The target is a lipoxygenase domain-containing protein from fabids: MSDCDQFSCFRDEEFSRQTLAGLNPYSIELVTEWPLKSKLDPEIYGPPESLITTELVEKEIKGCMTVNEALEGKRIFILDYHDLYMPFVNKVREIEGTTLYGSRTLFFLTEDGTLRPVAIELTRPPVGDKPQWKQAFTPTWAVEAR

The starting antibody Fv, with its heavy (HC) and light (LC) chains each numbered sequentially: VH: QVQLKQSDAELVKPGASVKISCKASGYTSSNLYIHWVKQKPEQGLDWIGYIKIKSGKAKYNEKFKDKVTLTADKSSSTASMHLNSLTSEDSAVYFCKRRVENGEYWGQGTTLTVSS VL: DILMTQSHKFMSTSVGDRVSITCKASQDIFFELAWYQQKPGRSPKVLIYSAFSRSTGVPDRFTGSGSGTDFTLTISNVQSEDLTDYFCQQDYRDPETFGVGTKLELK

Computed backbone of the complex, before any changes:
């Protein structure tokens, strides 16, 4: 547990710092429902399931605990703009040089009281004949892409 | 399986008109768009436009607006591309394509040769 | 129209190598980029759509990366069947536009 909280769960401090610098902390909420799922109409907005899965989170926290253990311990927080932004994504794209995505940022609370970002998810709803697009970004993904 | 089957190669004279067809099979979808692409040897690919099969509404690349007319027959899920006033610049392979959830399907291509 | 530029018309490689093919858009297209493979006399085959997403049946050795204006198709462990033409395409704005292609050749 202490080894997990000190360095093995949170080894990319720069990813954490960059992620938090762009966020409004008043909107970060405790995760109480799992798995993460959109409440929007899937016929309009596409599949409701999040790419931020149990497997993804457990990989990023190095198996220090299960997602169920983290949820029971109130260790998982989220900034969830997915359902708020999705209805406007296609309208914003009509404005040249601008974009918007449905977005989620998942955080893990360390024992020292720091929120560490675990994953960012971006979603574009279906538009024309293009289906929903969704992508998750993680500290591990960022390291391997380099 | 989903397939796009295009009409056979055409050899036509300058000034004539031609119709190239593309039939979708395997399943039907209410949101079926058929895109058309022109490929000349060593000149790359040009997007011509698309047609919505259900409504018959089309959108064109401005470059082809006076050359091409797209039509659709929703009962047979067939899109057709009409090329008018043919010149040697219209000699190319023409493809139809559609998007699917995890990729695209392309027709086999139709070679058009405009020869005097 | 959005211009798609592939700076290398030809690239030489060997079977088993890692090779990266680049594509640059003349303006921000966000993630709206596809990579195609085309063998002589055949229809184009989409490998990657939406910058990162592998089309059904495409081997893991093909990966896409990038966003905005700069995009890369990476082929790890190049196979002999991979020695063919590759091009990018944007579908952010009509008209859709294609790169002129990069031919991958045996060194």
């Amino acid at each position: 547990m202490s080894d997990c909280d000190q360095f093995s769960c949170f080894r990319d401090e720069e990813f954490s710092r960059q992620t938090l610098a762009g966020l409004n902390p008043y909107s970060i909420e405790l995760v109480t429902e799992w798995p993460l799922k959109s409440k929007l109409d899937p016929e309009i907005y596409g599949p409701p399931e999040s790419l931020i899965t149990t497997e993804l989170v457990e990989k990023e926290i190095k198996g220090c605990m299960t997602v169920n253990e983290a949820l029971e311990g109130k260790r998982i927080f989220i900034l969830d703009y997915h359902d708020l932004y999705m209805p406007f994504v296609n309208k914003v794209r009509e404005i040249e040089g601008t974009t918007l995505y449905g977005s989620r940022t998942l955080f893990f609370l360390t024992e020292d009281g720091t929120l560490r970002p675990v994953a960012i998810e971006l979603t574009r709803p279906p538009v024309g004949d293009k289906p929903q697009w969704k992508q998750a970004f993680t500290p591990t993904w960022a390291v391997e892409a380099r | 399986q989903v397939q796009l089957k295009q009409s056979d190669a055409e050899l036509v004279k300058p000034g004539a008109s031609v119709k190239i067809s593309c039939k979708a099979s395997g399943y039907t979808s209410s949101n079926l768009y058929i895109h058309w692409v022109k490929q000349k040897p060593e000149q790359g690919l040009d997007w011509i436009g698309y047609i919505k099969i259900k409504s018959g509404k089309a959108k064109y690349n401005e470059k082809f607006k006076d050359k091409v007319t797209l039509t659709a027959d929703k009962s047979s899920s067939t899109a057709s591309m009409h090329l008018n006033s043919l010149t040697s610049e219209d000699s190319a392979v023409y493809f139809c394509k559609r998007r699917v959830e995890n990729g695209e399907y392309w027709g086999q291509g139709t070679t058009l040769t405009v020869s005097s | 129209d959005i211009l798609m530029t592939q700076s290398h018309k030809f690239m030489s490689t060997s079977v088993g190598d890692r090779v990266s093919i680049t594509c640059k858009a003349s303006q921000d297209i966000f993630f709206e980029l596809a990579w195609y493979q085309q063998k002589p006399g055949r229809s184009p085959k989409v490998l990657i759509y939406s910058a990162f997403s592998r089309s059904t049946g495409v081997p893991d050795r093909f990966t896409g990366s990038g966003s905005g204006t700069d995009f890369t198709l990476t082929i790890s462990n190049v196979q002999s069947e991979d020695l063919t033409d590759y091009f990018c395409q944007q579908d952010y704005r009509d008209p859709e536009t294609f790169g002129v292609g990069t031919k991958l050749e045996l060194k």

All structures and changes in binding described here come from prediction, not measurement.

## LC Ser50Gly/Phe52Ile

Both positions lie in CDR-L2. LC Ser50 rests on target Trp133, and LC Phe52 covers target Trp133, Gln135, Phe137 and Trp141. The mutant is predicted to bind better and becomes the current lead. LC Ile52 keeps all but Trp141, LC Gly50 only grazes Trp133, and LC Ser53 gains a hydrogen bond to it. Trimming may help the loop settle against these strand residues, though neither mutation can be credited alone.

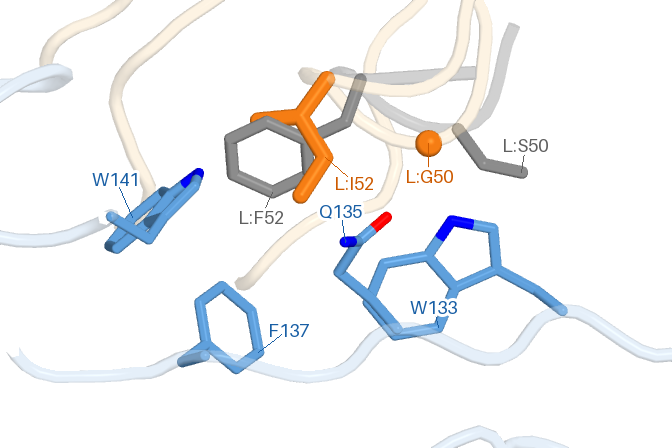
LC Ser50Gly/Phe52Ile beside target Trp133, Gln135, Phe137 and Trp141, with old side chains gray, new ones orange and target residues blue. Dashes in these pictures mark polar contacts in a single prediction; a bond that most other predictions lack is treated as absent in the text.

## LC Gln27Arg/Glu32Tyr

In CDR-L1, LC Gln27 brushes target Glu96, while LC Glu32 forms salt bridges with target Arg93 and Lys130. Predicted binding is far worse. LC Arg27 pairs with target Glu96 and LC Tyr32 hydrogen-bonds to target Arg93 and Arg124, but several LC contacts with Trp133 disappear. A neutral ring probably cannot replace an acid among these positive charges.

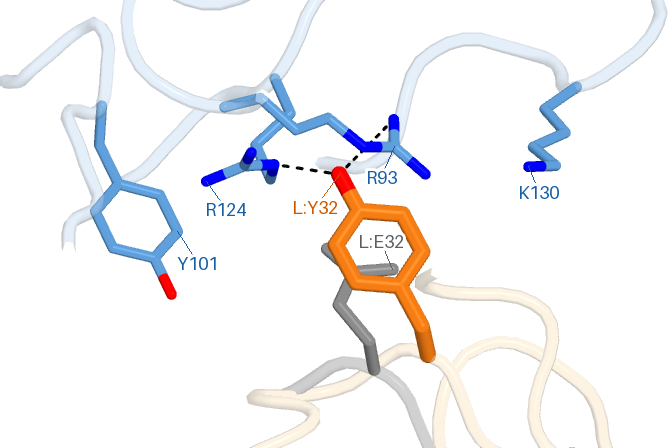
LC Glu32Tyr among target Arg93, Tyr101, Arg124 and Lys130.

## LC Phe30Ser/Glu32Phe

LC Phe30 lies against the target loop at Thr98 and Thr99, and the salt-bridging LC Glu32 changes with it. This mutant is predicted to bind far worse. LC Ser30 hydrogen-bonds to target Tyr101, and LC Phe32 merely leans on Arg124. The lost negative charge is again the likely cause.

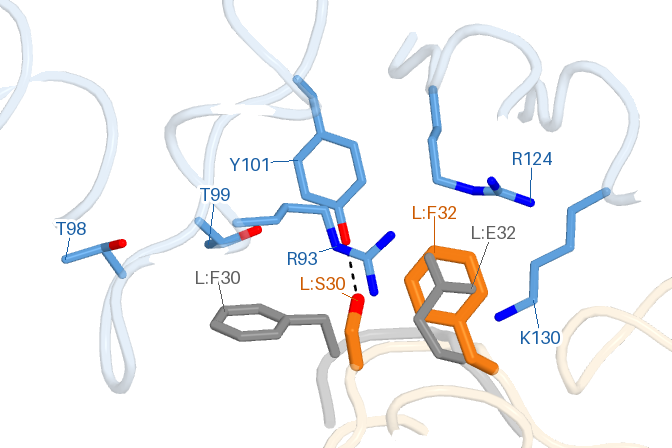
LC Phe30Ser/Glu32Phe near target Arg93, Thr98, Thr99, Arg124 and Lys130.

## LC Tyr92Val/Arg93Leu

In CDR-L3, LC Tyr92 and LC Arg93 hydrogen-bond to the backbone of target Thr98 and Arg93, respectively. The mutant is predicted to bind about as well as the current lead. Both bonds vanish, while LC Phe31 gains one to target Tyr101. The lost bonds may be worth little here, since water can replace exposed partners.

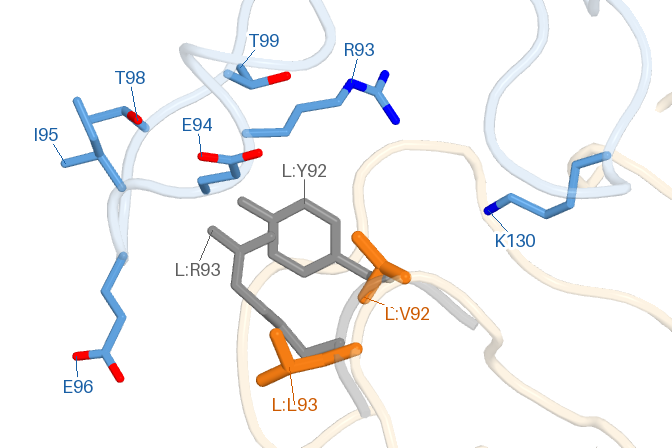
LC Tyr92Val/Arg93Leu near target Arg93, Thr98 and Lys130.

## HC Arg99Tyr, LC Arg93Tyr

HC Arg99, in CDR-H3, lies against target Asp129 and Lys130 and salt-bridges the former; LC Arg93 bonds to the target backbone. Predicted binding is essentially unchanged. HC Tyr99 keeps the packing without the charge, and LC Tyr93 makes only glancing contact. Target Lys130 switches partners from LC Glu32 to LC Glu96. Neither arginine seems essential.

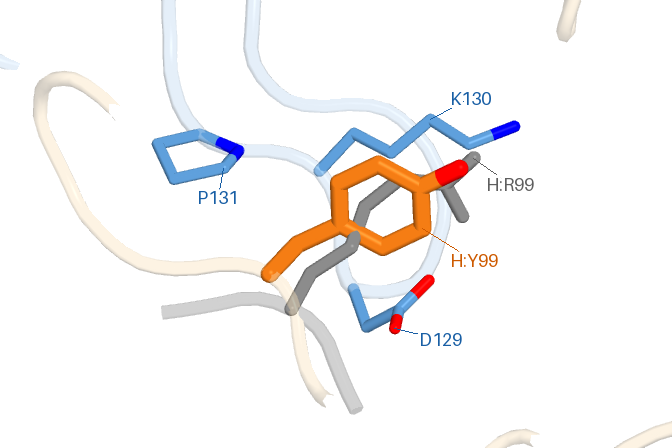
HC Arg99Tyr beside target Asp129, Lys130 and Pro131.

## HC Tyr33Phe, LC Tyr49Phe

HC Tyr33, in CDR-H1, covers target Gly128 and Asp129, and framework residue LC Tyr49 touches target Trp133. The mutant is predicted to bind much as before. Both phenylalanines keep those contacts, suggesting that the hydroxyls add little.

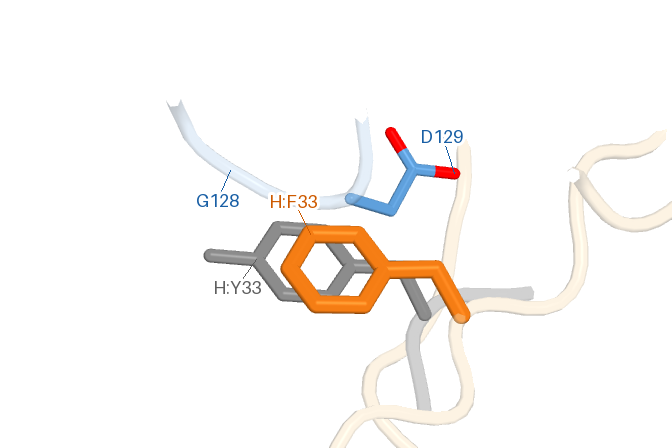
HC Tyr33Phe against target Gly128 and Asp129.

## LC Phe30Ser/Glu32Trp

These mutations replace the LC ring on target Thr98 and Thr99 and the acid paired with target Arg93 and Lys130. The pair is predicted to bind worse. LC Trp32 spreads across target Arg93, Arg124 and Lys130, but LC Asp91 loses its salt bridge to Lys130. Broader packing and new backbone hydrogen bonds may explain why the loss is milder than with phenylalanine.

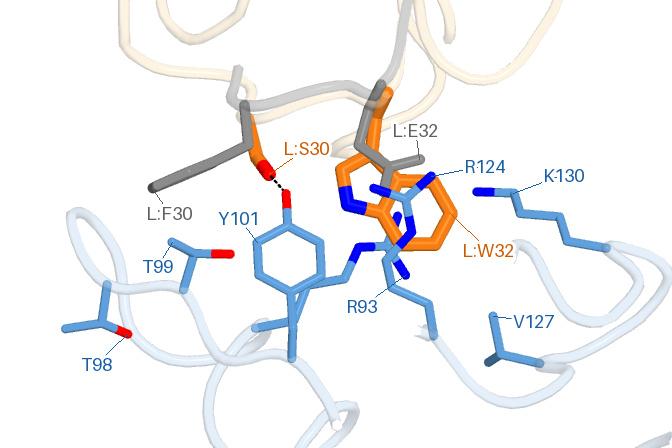
LC Phe30Ser/Glu32Trp near target Arg93, Thr99, Tyr101, Arg124 and Lys130.

## HC Tyr33Arg, LC Tyr92Leu

HC Tyr33 sits on target Gly128 and Asp129, and LC Tyr92 bonds to the target Thr98 backbone. The prediction is a tie with the current lead. HC Arg33 covers the same residues without forming a salt bridge, and LC Leu92 has no lasting contact. HC position 33 apparently needs reach more than a particular chemistry.

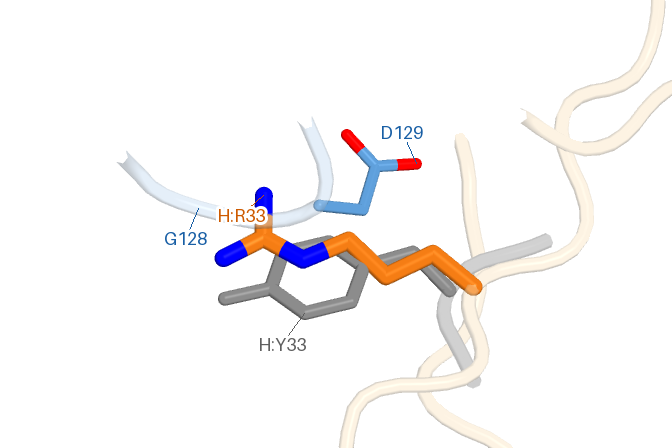
HC Tyr33Arg against target Gly128 and Asp129.

## HC Arg99Glu, LC Ile52Trp

HC Arg99 pairs with target Asp129, while LC Ile52 touches target Trp133, Gln135 and Phe137. The result is predicted to bind far worse. HC Glu99 puts a negative charge beside Asp129, LC Trp52 trades Trp133 for Trp141, and LC Glu32 loses its bridge to Lys130. Repulsion is a plausible cause, and the bulky indole may contribute.

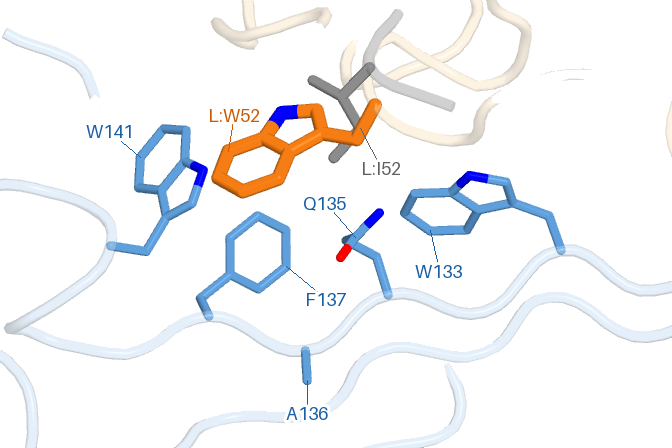
LC Ile52Trp beside target Trp133, Gln135, Phe137 and Trp141.

## LC Gly50Tyr/Ile52Leu

LC Gly50 hardly reaches target Trp133, which LC Ile52 contacts along with Gln135 and Phe137. No clear change in binding is predicted. LC Tyr50 packs against target Arg124 and Trp133, and LC Leu52 shifts toward Trp141, while LC Phe31 leaves Phe137. Gains and losses may cancel, and position 50 evidently need not be small.

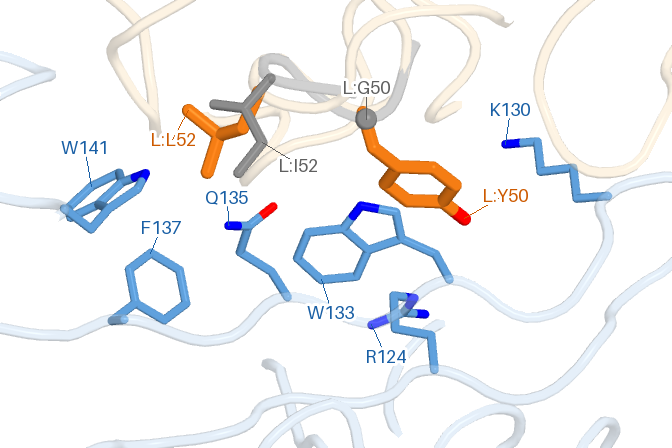
LC Gly50Tyr/Ile52Leu near target Arg124, Trp133, Phe137 and Trp141.

## LC Phe30Gly/Asp91Gln

LC Phe30 rests on target Thr98 and Thr99. LC Asp91, in CDR-L3, holds target Lys130 through packing, a salt bridge and a backbone hydrogen bond. This mutant is predicted to bind better and takes over as the current lead. LC Gln91 keeps only the backbone bond, and LC Glu32 also releases Lys130, leaving HC Arg99 close to that like charge. However, LC Asp28 now packs against and hydrogen-bonds to target Thr99. Glycine may let CDR-L1 approach more closely, although its effect is not isolated.

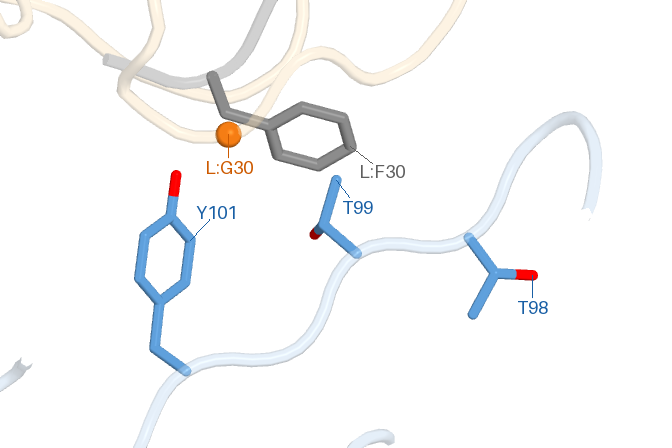
LC Phe30Gly beside target Thr98, Thr99 and Tyr101.

## LC Gly30Pro/Tyr92Phe

LC Gly30 skims target Thr99 and Tyr101. LC Tyr92 now packs on target Arg93 and Thr99 and hydrogen-bonds to Arg93 and Thr98. The changed design is predicted to bind worse. LC Pro30 presses on Thr99 and Tyr101, LC Asp28 loses Thr99, and LC Phe92 keeps only its packing on target Arg93. Proline's rigidity, the missing hydroxyl or both could be responsible.

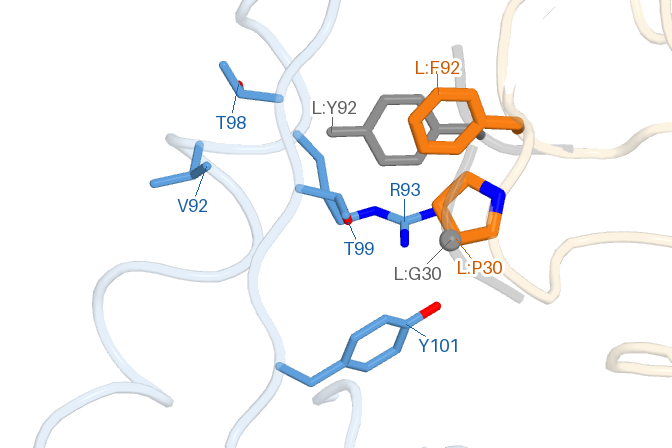
LC Gly30Pro/Tyr92Phe near target Arg93, Thr98, Thr99 and Tyr101.

## HC Arg99Lys, LC Phe31Leu

HC Arg99 sits between target Asp129 and Lys130. LC Phe31, in CDR-L1, nestles among target Tyr101, Leu122, Trp133 and Phe137. The mutant is predicted to bind far worse, and its modelled pose is too uncertain to read contacts from. Since HC position 99 tolerated tyrosine, suspicion falls on leucine underfilling this largely aromatic patch, but lysine cannot be cleared.

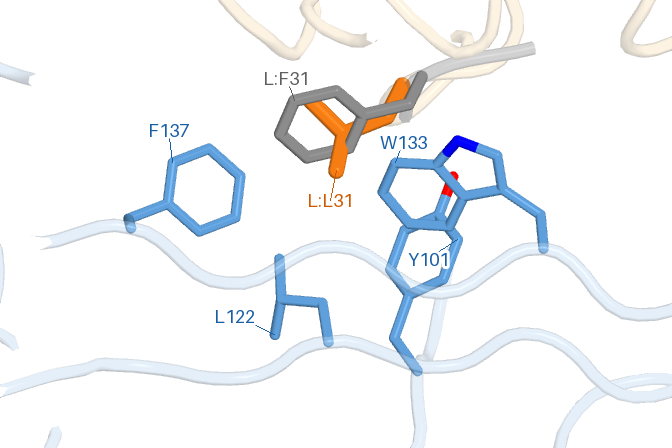
LC Phe31Leu with target Tyr101, Leu122, Trp133 and Phe137.

## LC Gly30Phe/Asp94Tyr

LC Gly30 lies lightly on target Thr99 and Tyr101, while LC Asp94, in CDR-L3, has no stable contact. Binding is predicted to be worse. LC Phe30 returns to Thr98 and Thr99, and LC Asp28 loses its hold on Thr99. Because LC Tyr94 also stays off the target, the restored ring is the likelier cause.

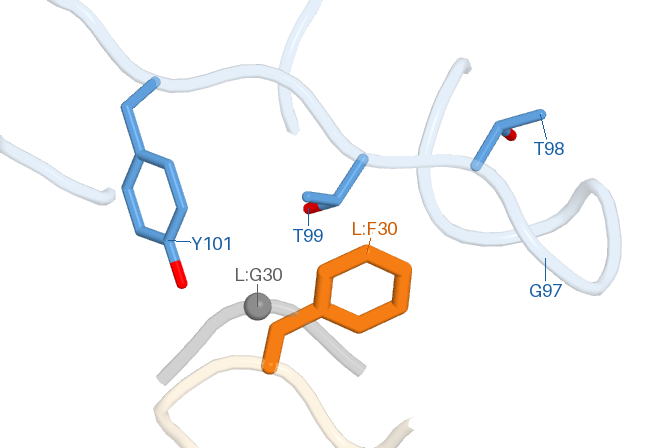
LC Gly30Phe beside target Gly97, Thr98, Thr99 and Tyr101.

## LC Gly30Glu/Tyr92Phe

The LC glycine near target Thr99 changes together with the tyrosine that contacts target Arg93, Thr98 and Thr99. This combination is predicted to bind worse. LC Glu30 salt-bridges target Arg93 and hydrogen-bonds to Thr99 and Tyr101, yet LC Asp28 again loses Thr99 and LC Phe92 only grazes Lys130. The new polar contacts apparently do not repay what is displaced.

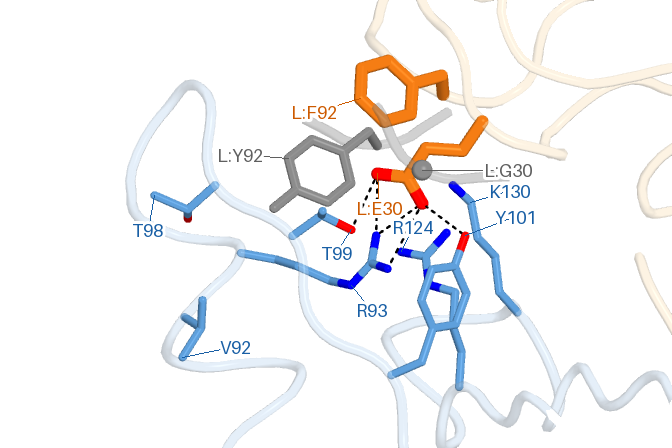
LC Gly30Glu/Tyr92Phe near target Arg93, Thr98, Thr99, Tyr101 and Lys130.

## HC Arg99Tyr, LC Ile52Val

HC Arg99 pairs with target Asp129 but sits near positive Lys130, and LC Ile52 touches target Trp133, Gln135 and Phe137. The mutant is predicted to bind better and becomes the current lead. HC Tyr99 keeps the packing without the repulsion, LC Val52 contacts Gln135, Phe137 and Trp141, and LC Ser53 adds a hydrogen bond to Gln135. The earlier mutant with HC Tyr99 only tied, so the gain may come from valine or from relieving a repulsion that arose since.

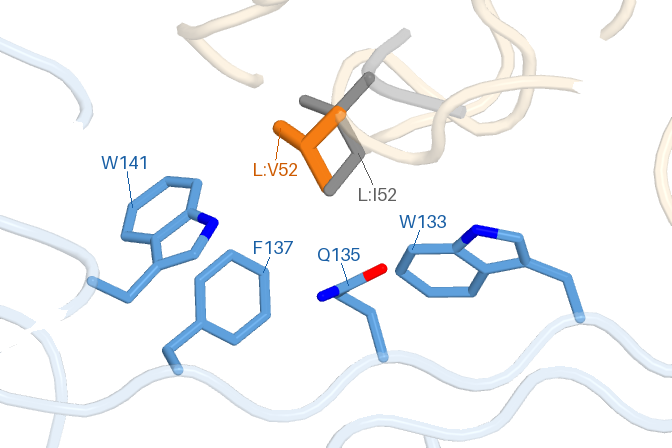
LC Ile52Val beside target Trp133, Gln135, Phe137 and Trp141.

## The resulting design

The best design carries HC Arg99Tyr and LC Phe30Gly/Ser50Gly/Phe52Val/Asp91Gln. It has a confidently modelled interface and is predicted to bind far better than the start.

Its sequence is: VH: QVQLKQSDAELVKPGASVKISCKASGYTSSNLYIHWVKQKPEQGLDWIGYIKIKSGKAKYNEKFKDKVTLTADKSSSTASMHLNSLTSEDSAVYFCKRYVENGEYWGQGTTLTVSS VL: DILMTQSHKFMSTSVGDRVSITCKASQDIGFELAWYQQKPGRSPKVLIYGAVSRSTGVPDRFTGSGSGTDFTLTISNVQSEDLTDYFCQQQYRDPETFGVGTKLELK

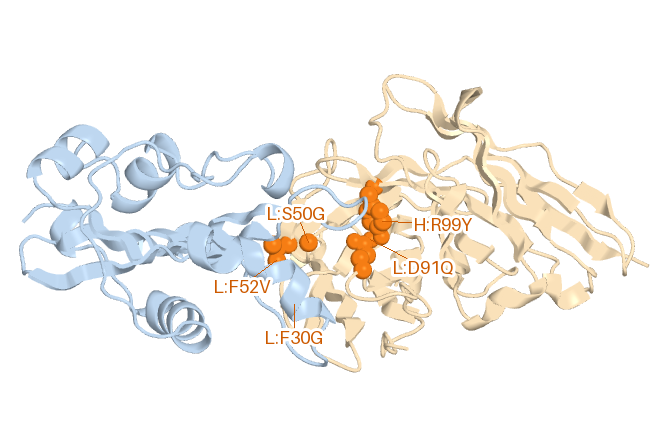
The whole final complex, with the target pale blue, the binder pale orange and side chains that differ from the start as orange spheres.

## What the predictions favor

The light chain carries most of the interface. The predictions favor an aromatic ring at LC 31, against target Tyr101, Leu122, Trp133 and Phe137, and an acid at LC 32, facing target Arg93 and Arg124. Around these they favor glycine at LC 30 and a compact aliphatic side chain at LC 52, with LC Ser53 bonding to target Trp133 and Gln135. Tyrosine looks worth keeping at LC 92 once LC 30 is glycine.

At the target's Gly128 to Lys130 loop, HC Asn31 and His35 supply hydrogen bonds, and neutral residues suit HC 99 and LC 91. HC 33 and LC 50 and 93 appear tolerant.

Although every mutation was tried in a pair, the predictions argue against aromatics at LC 32, leucine at LC 31, an acid at HC 99, tryptophan at LC 52 and restoring bulk at LC 30.